# A minibinder against bacterial leucine–tRNA ligase

The starting design is an 87-residue helical minibinder that rests three of its helices against bacterial leucine–tRNA ligase.

Target sequence: MEKMSKSKLNGVTPDEIIEEYGADSLRLYEMFMGPFDKEKLWNTDAVSGCRRFLNRFYDMVTSEKLTDEEHPEALRLTYRLLEAVAKDIELMQFNTAIAKMMEFINAFIPLEAYPKRCLKWAVQALYPFAPHIGEELWEYLGEKESITYAPFPLIDRSCLEETSATYVVQINGKLRGRLVLPKDQSEEELMKIIQKQSEIAQYIKGEVVKTVFVPNKLLNIVVK

Starting design: GAEREFLERLEEFRRRREAGGEISREELREALKQYQEVVKDMDPLERLEMLELWVDAAGEENMEKMEYPLDELRKRLKVLRELAEAQ

Predicted complex (target, then binder):
Amino acid sequence: MEKMSKSKLNGVTPDEIIEEYGADSLRLYEMFMGPFDKEKLWNTDAVSGCRRFLNRFYDMVTSEKLTDEEHPEALRLTYRLLEAVAKDIELMQFNTAIAKMMEFINAFIPLEAYPKRCLKWAVQALYPFAPHIGEELWEYLGEKESITYAPFPLIDRSCLEETSATYVVQINGKLRGRLVLPKDQSEEELMKIIQKQSEIAQYIKGEVVKTVFVPNKLLNIVVK
Amino acid sequence: GAEREFLERLEEFRRRREAGGEISREELREALKQYQEVVKDMDPLERLEMLELWVDAAGEENMEKMEYPLDELRKRLKVLRELAEAQ
Repeated sequence: MEKMSKSKLNGVTPDEIIEEYGADSLRLYEMFMGPFDKEKLWNTDAVSGCRRFLNRFYDMVTSEKLTDEEHPEALRLTYRLLEAVAKDIELMQFNTAIAKMMEFINAFIPLEAYPKRCLKWAVQALYPFAPHIGEELWEYLGEKESITYAPFPLIDRSCLEETSATYVVQINGKLRGRLVLPKDQSEEELMKIIQKQSEIAQYIKGEVVKTVFVPNKLLNIVVK
Repeated sequence: GAEREFLERLEEFRRRREAGGEISREELREALKQYQEVVKDMDPLERLEMLELWVDAAGEENMEKMEYPLDELRKRLKVLRELAEAQ
């Protein structure tokens, strides 16, 4: 680990920052601060933070968790990132885009597996902010041509929808269980599942006289 | 309204550039505020087309001073136009 001089405030030049932290860290810092703050004094601690973020991103993409298999949660997180960053770039809200990439890494790294498609999308989101690392990671992920020629991914909003719902199961108005199931279960489908769950079915003592069903949220079973 | 005012500012930028004048940092900052208000509720294609008008009026040099990734603008605009034609 190289040590930084504590006296690099006031008069620190872009060339000195590039030499110590790399051009991508400088670009990331400049875009985070915004286009009209270039006359501010450089803060070496903030530039170091940008370098650490890029290192975490790099470690994520080059992780042993890389897989060709799909993972619905990873796909959803990455699609949300790509859509949000694209909008922020269109609005020139670069600090917000960078913050969202940092939040993404925090949510993505704990996952058990990193699908290659998700990593490629994440690299595409990073690229405008860190082009040198972006090109290196793009090549690492198996791409033969520069990322500048890669088509922008088609965004399918269905990836943003939750695929499961938590169904609250009540018997005579009392909570007796919760079931995490795919969305859009019918009342009939729920009843069949509940009757196979002894932890809940034990409370169905008698004749079912009424049900109250709220799609994707609740089934109340009224028994005599 | 706000879109007309922004387009008038872009036309002023164009005329000044054609006359050899410069666009100040403060003027670009005000144009950015106007742009963001005008396009915030537009769809992505409409936003990027509005930004393309800004790039044309102010010149690529001024947009690069704002650190905007112009290559990404063009790549995204091409994809979005192709999607719109497919529908």

The binder's helix 2 lies along the target's P35, F36 and E90 to M92. Helix 3 meets E90 and M92, while helix 4 runs from F94 past P128 to F152 and L154. All structures here are modelled, and every effect on binding is computed from them rather than measured.

Mutations are always in the binder. Each variant is built on, and compared with, the best design so far, called the reference.

## Helices 2 and 4

Imagine a variant that differs from the starting design only by L32E+K75Q. How would its affinity compare?

Prediction: Much lower, with no reliable pose. In the reference, L32 packs against the target's F36 and M92, and K75 hydrogen-bonds to the backbone of target I147. The variant puts a charge by a nonpolar patch and shortens a hydrogen-bond donor, so neither mutation can be singled out.

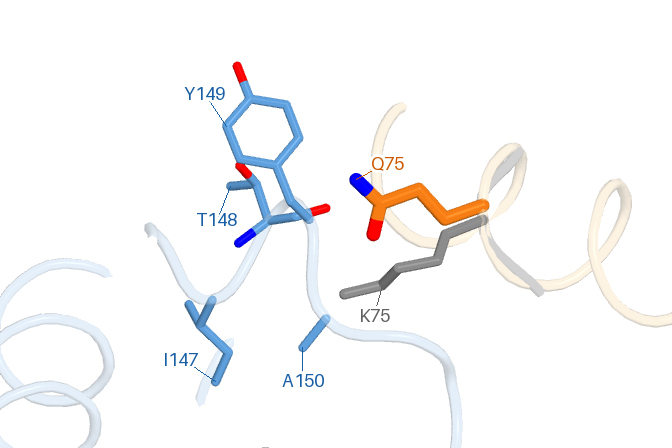
K75Q overlaid on the reference pose near target I147 to A150, with the old side chain gray, the new one orange and target residues blue. Throughout, dashed lines are the polar contacts of just the one model drawn; a bond that most other predictions lack is treated as absent in the text.

Suppose we swap in R29W+V79F. Is that an upgrade for binding?

Prediction: No, a large downgrade, without a dependable pose. R29 lies against the target's F36, and V79 only grazes its F152 and L154. Either new ring may be too bulky for its site.

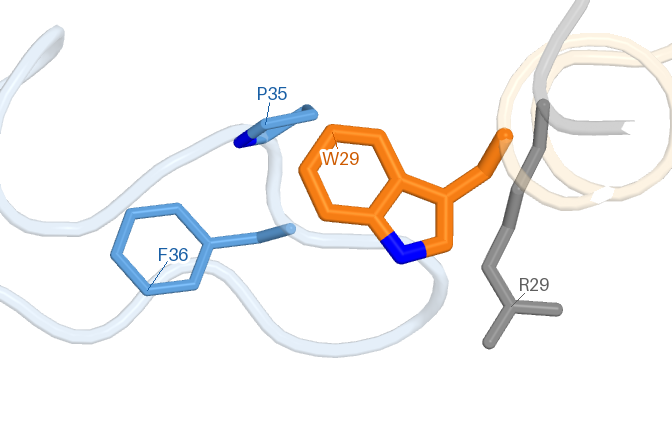
R29W beside target P35 and F36.

Assume L83E is introduced. Does binding drop?

Prediction: Yes, steeply, and the binder's placement becomes uncertain. L83, late in helix 4, packs against the target's L154. Glutamate is a poor partner for leucine, and this design may depend on that nonpolar contact.

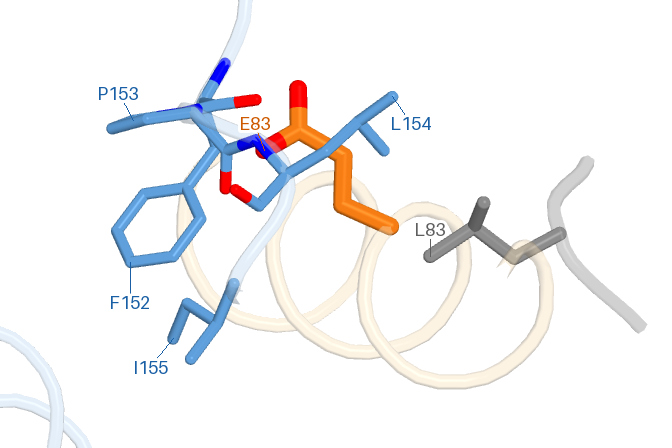
L83E overlaid on the reference pose near target F152 and L154.

Can you tell whether R76T affects binding?

Prediction: It seems to: binding weakens. R76 lies across the target's A86 and F152 and forms a salt bridge with its E90, whereas the short threonine just brushes I89 and P128. The pose shifts, costing the binder P69's packing and K75's hydrogen bond. Its R29 gains a hydrogen bond to target F36, but its R47 moves close to the like-charged target K87. Arginine's reach and charge probably help seat helix 4.

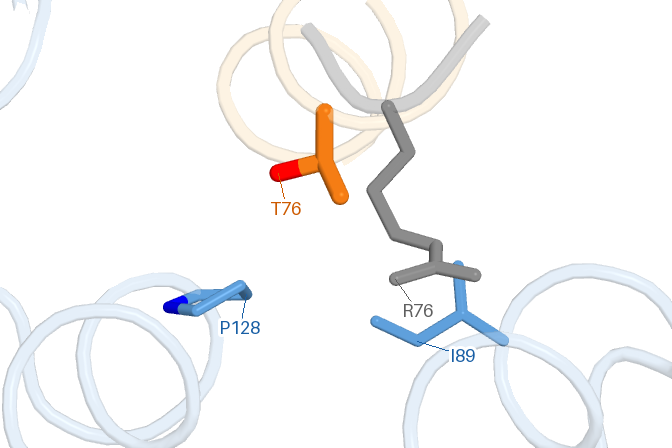
R76T near target I89 and P128, with the old binder overlaid on the new pose.

## Around the target's E90 and P35

Picture the reference with only L48K changed. Where would its affinity stand?

Prediction: Far lower, with no trustworthy pose. L48, in helix 3, packs against the target's E90. A lysine might seem a natural partner for that acid, but the site appears to suit a nonpolar side chain better.

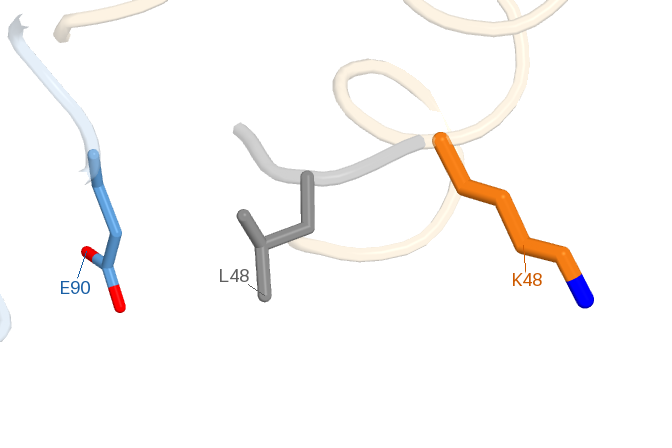
L48K overlaid on the reference pose beside target E90.

Would swapping in R25Y be an upgrade?

Prediction: No, a major downgrade, and no clear pose emerges. R25, in helix 2, hydrogen-bonds to the backbone of the target's P35. Tyrosine can donate a hydrogen bond too, but its rigid ring may not reach the same spot.

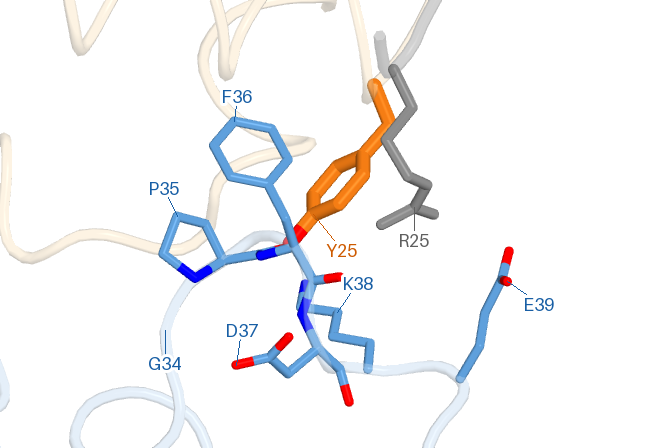
R25Y overlaid on the reference pose by the target loop from G34 to E39.

If Y35F+L83V is introduced, does binding fall?

Prediction: Yes, sharply, leaving the pose in doubt. Y35, in helix 2, hydrogen-bonds to the backbone of the target's E90, and phenylalanine lacks the hydroxyl to do so. Valine also has less reach than L83 toward target L154. Either change could be responsible.

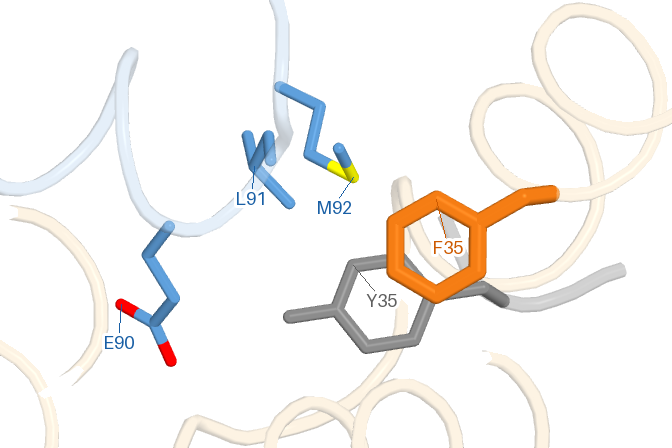
Y35F beside target E90, L91 and M92.

Does L28Q+R76K make a difference to binding?

Prediction: It seems to: binding weakens greatly, with no settled pose. L28, at the fringe of the target's F36, becomes polar. Lysine keeps R76's charge but lacks the broad, flat tip that may suit target E90 and F152. The two effects cannot be separated.

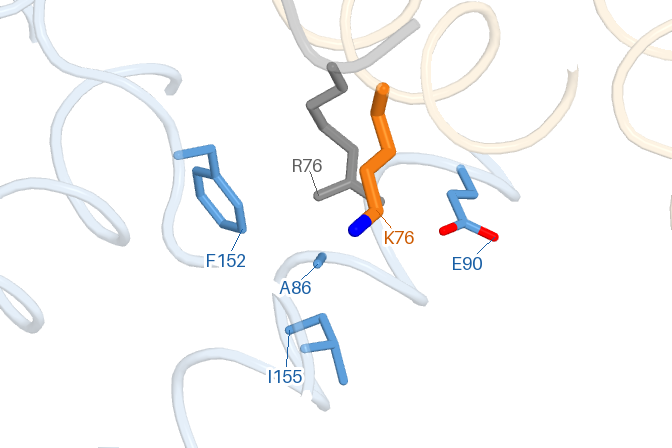
R76K among target A86, E90 and F152.

Imagine R47K as the only change. How would affinity compare?

Prediction: Much lower, and the binder finds no convincing placement. R47, in helix 3, forms a salt bridge with the target's E90. Since lysine is also positive, arginine's length and forked hydrogen-bonding group probably matter beyond the charge.

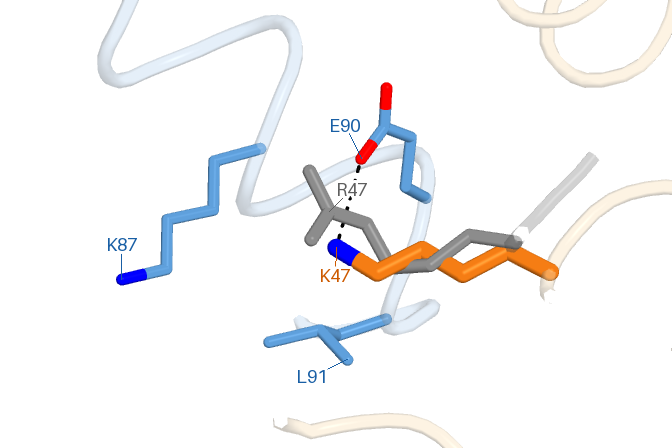
R47K near target K87, E90 and L91.

## Helices 3 and 4

Suppose we swap in E72F+L83E. Is binding upgraded?

Prediction: Yes, an upgrade. E72 rests against the target's Y127 and P128, while F72 settles among its A86, I89, P128 and F152, a nonpolar surface well suited to a ring. E83 keeps only a glancing contact with target L154. The binder's P69 and L73 gain packing, and its K75 gains a hydrogen bond to the backbone of target A150.

Because L83E alone is predicted to hurt badly, the gain most likely comes from F72, which may make the contact at 83 dispensable. Both mutations enter the reference.

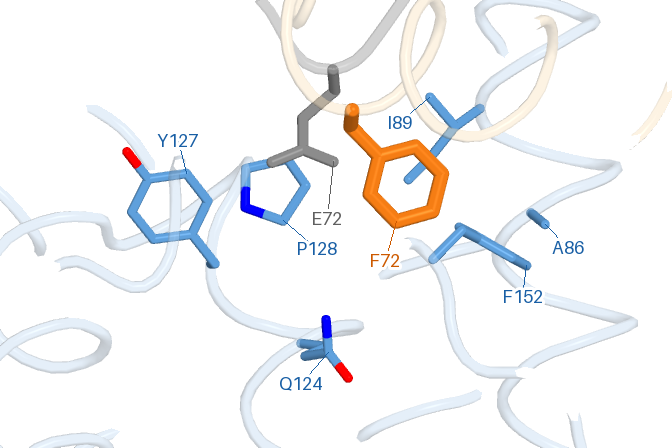
E72F among target A86, I89, Y127, P128 and F152.

Assume L51D is introduced. Does binding drop?

Prediction: Yes, heavily, with no credible pose. L51, in helix 3, packs against the target's M92. Aspartate is shorter and charged, and burying it against methionine is probably costly.

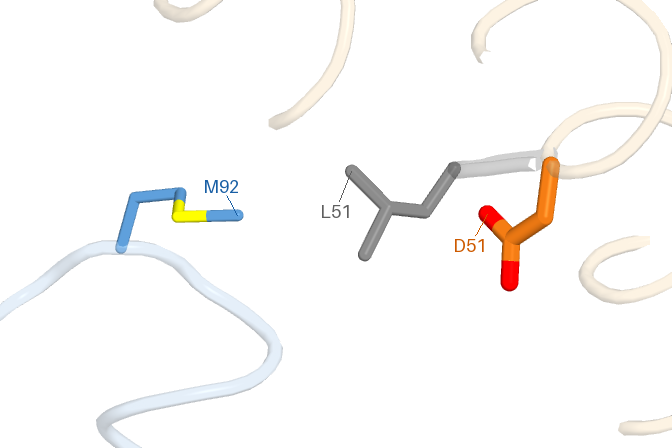
L51D overlaid on the reference pose beside target M92.

Can you tell whether A84E affects binding?

Prediction: It seems to: binding improves. Neither alanine nor glutamate at this position, near the end of helix 4, touches the target steadily, and the binder's R29 and L32 lose their packing on target F36. The contacts do not explain the gain. A84E is carried forward.

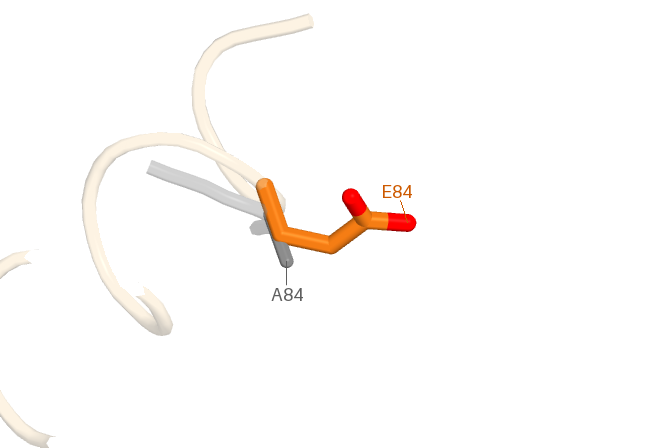
A84E, with no target residue close enough to be drawn.

Picture a variant that adds only R47A+V79A. Where would its affinity stand?

Prediction: Far below the reference. R47 packs against the target's E90 and L91 and forms its salt bridge with E90, whereas A47 makes no lasting contact. Position 79 touches target F152 both before and after. That points toward R47A, in line with R47K, although V79A may contribute.

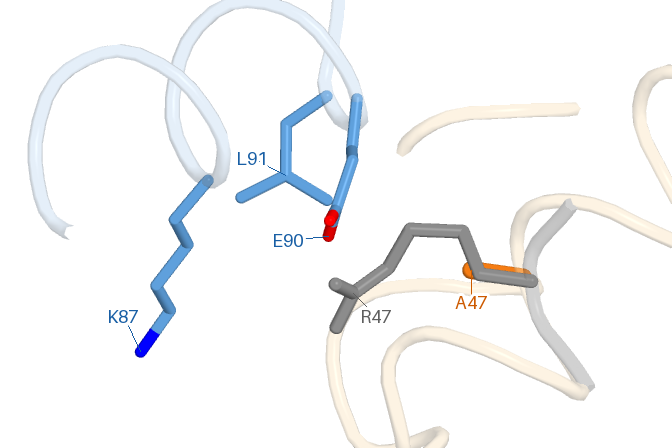
R47A near target K87, E90 and L91.

## Around the target's F36 and M92

Would swapping in K65F be an upgrade?

Prediction: Yes, it would. K65, early in helix 4, has no stable contact with the target. F65 packs against the target's P35, F36, M92 and F94, and a backbone hydrogen bond links it to target R27. The pose shifts: the binder's L28 and R29 engage F36, while its Y35 and Q36 lose contacts with M92 and its L48 leaves E90. Covering this nonpolar patch probably outweighs those losses. K65F joins the reference.

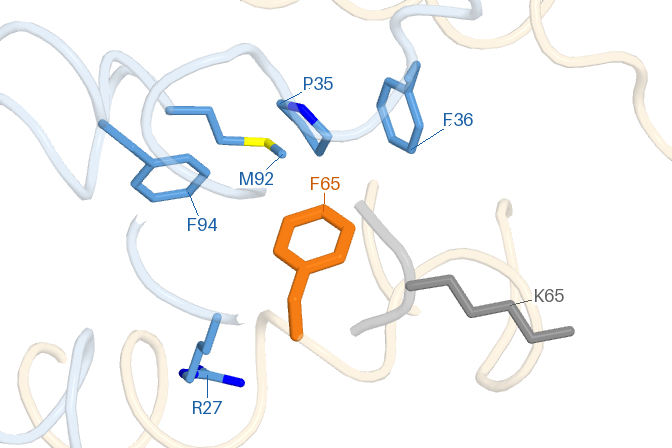
K65F among target R27, P35, F36, M92 and F94, with the old binder overlaid on the new pose.

If L32E is introduced here, does binding fall?

Prediction: No, it stays about level, and the reference is kept. E32 packs against the target's F36 and M92 as L32 does, presumably through its methylene groups. The binder's Y35 and Q36 regain contacts with M92, and its P69 meets target I89. This casts suspicion on K75Q in the earlier pair, but the nearby F65 may simply have made position 32 more forgiving.

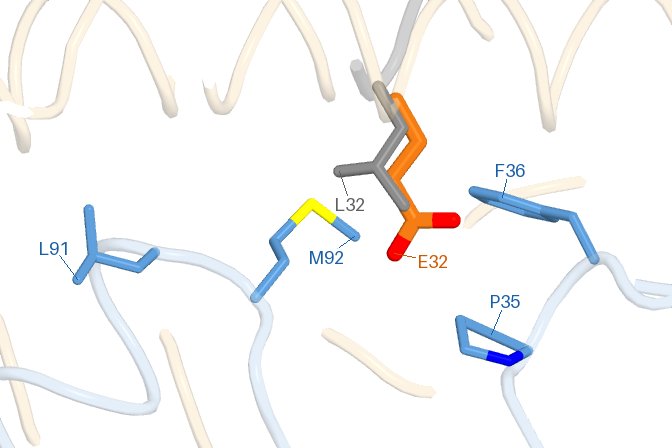
L32E beside target P35, F36, L91 and M92.

## The whole interface

The best design carries K65F+E72F+L83E+A84E. It is predicted to bind far better than the starting design, and its interface is modelled with confidence.

Final design: GAEREFLERLEEFRRRREAGGEISREELREALKQYQEVVKDMDPLERLEMLELWVDAAGEENMEFMEYPLDFLRKRLKVLREEEEAQ

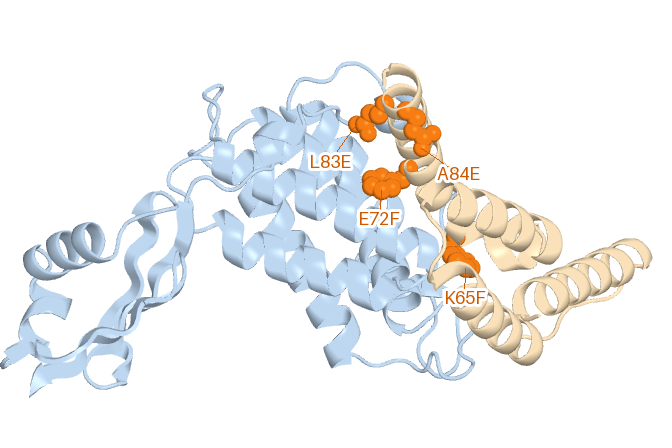
The final complex, with the target pale blue, the binder pale orange and the side chains that differ from the start as orange spheres.

The predictions favor covering two nonpolar areas of the target with aromatic rings. The binder's F65 lies on P35, F36, M92 and F94, with its L51 also on M92. Its F72 lies among A86, I89, P128 and F152.

Between these areas, the target's E90 favors an arginine at binder position 47, where lysine is a poor substitute. Arginine also fares better than threonine at 76, where it ends up packing on target A86 and F152. The backbone hydrogen bonds made by the binder's Y35 and K75 look worth keeping, though neither residue is changed alone.

The predictions argue against aspartate at binder position 51 and, at least in the starting design, against lysine at 48 and tyrosine at 25. Positions 32 and 83 depend on context: glutamate appears tolerable at 83 once F72 is present, and at 32 in the design with both rings. Glutamate is favored at 84, for reasons the contacts do not reveal.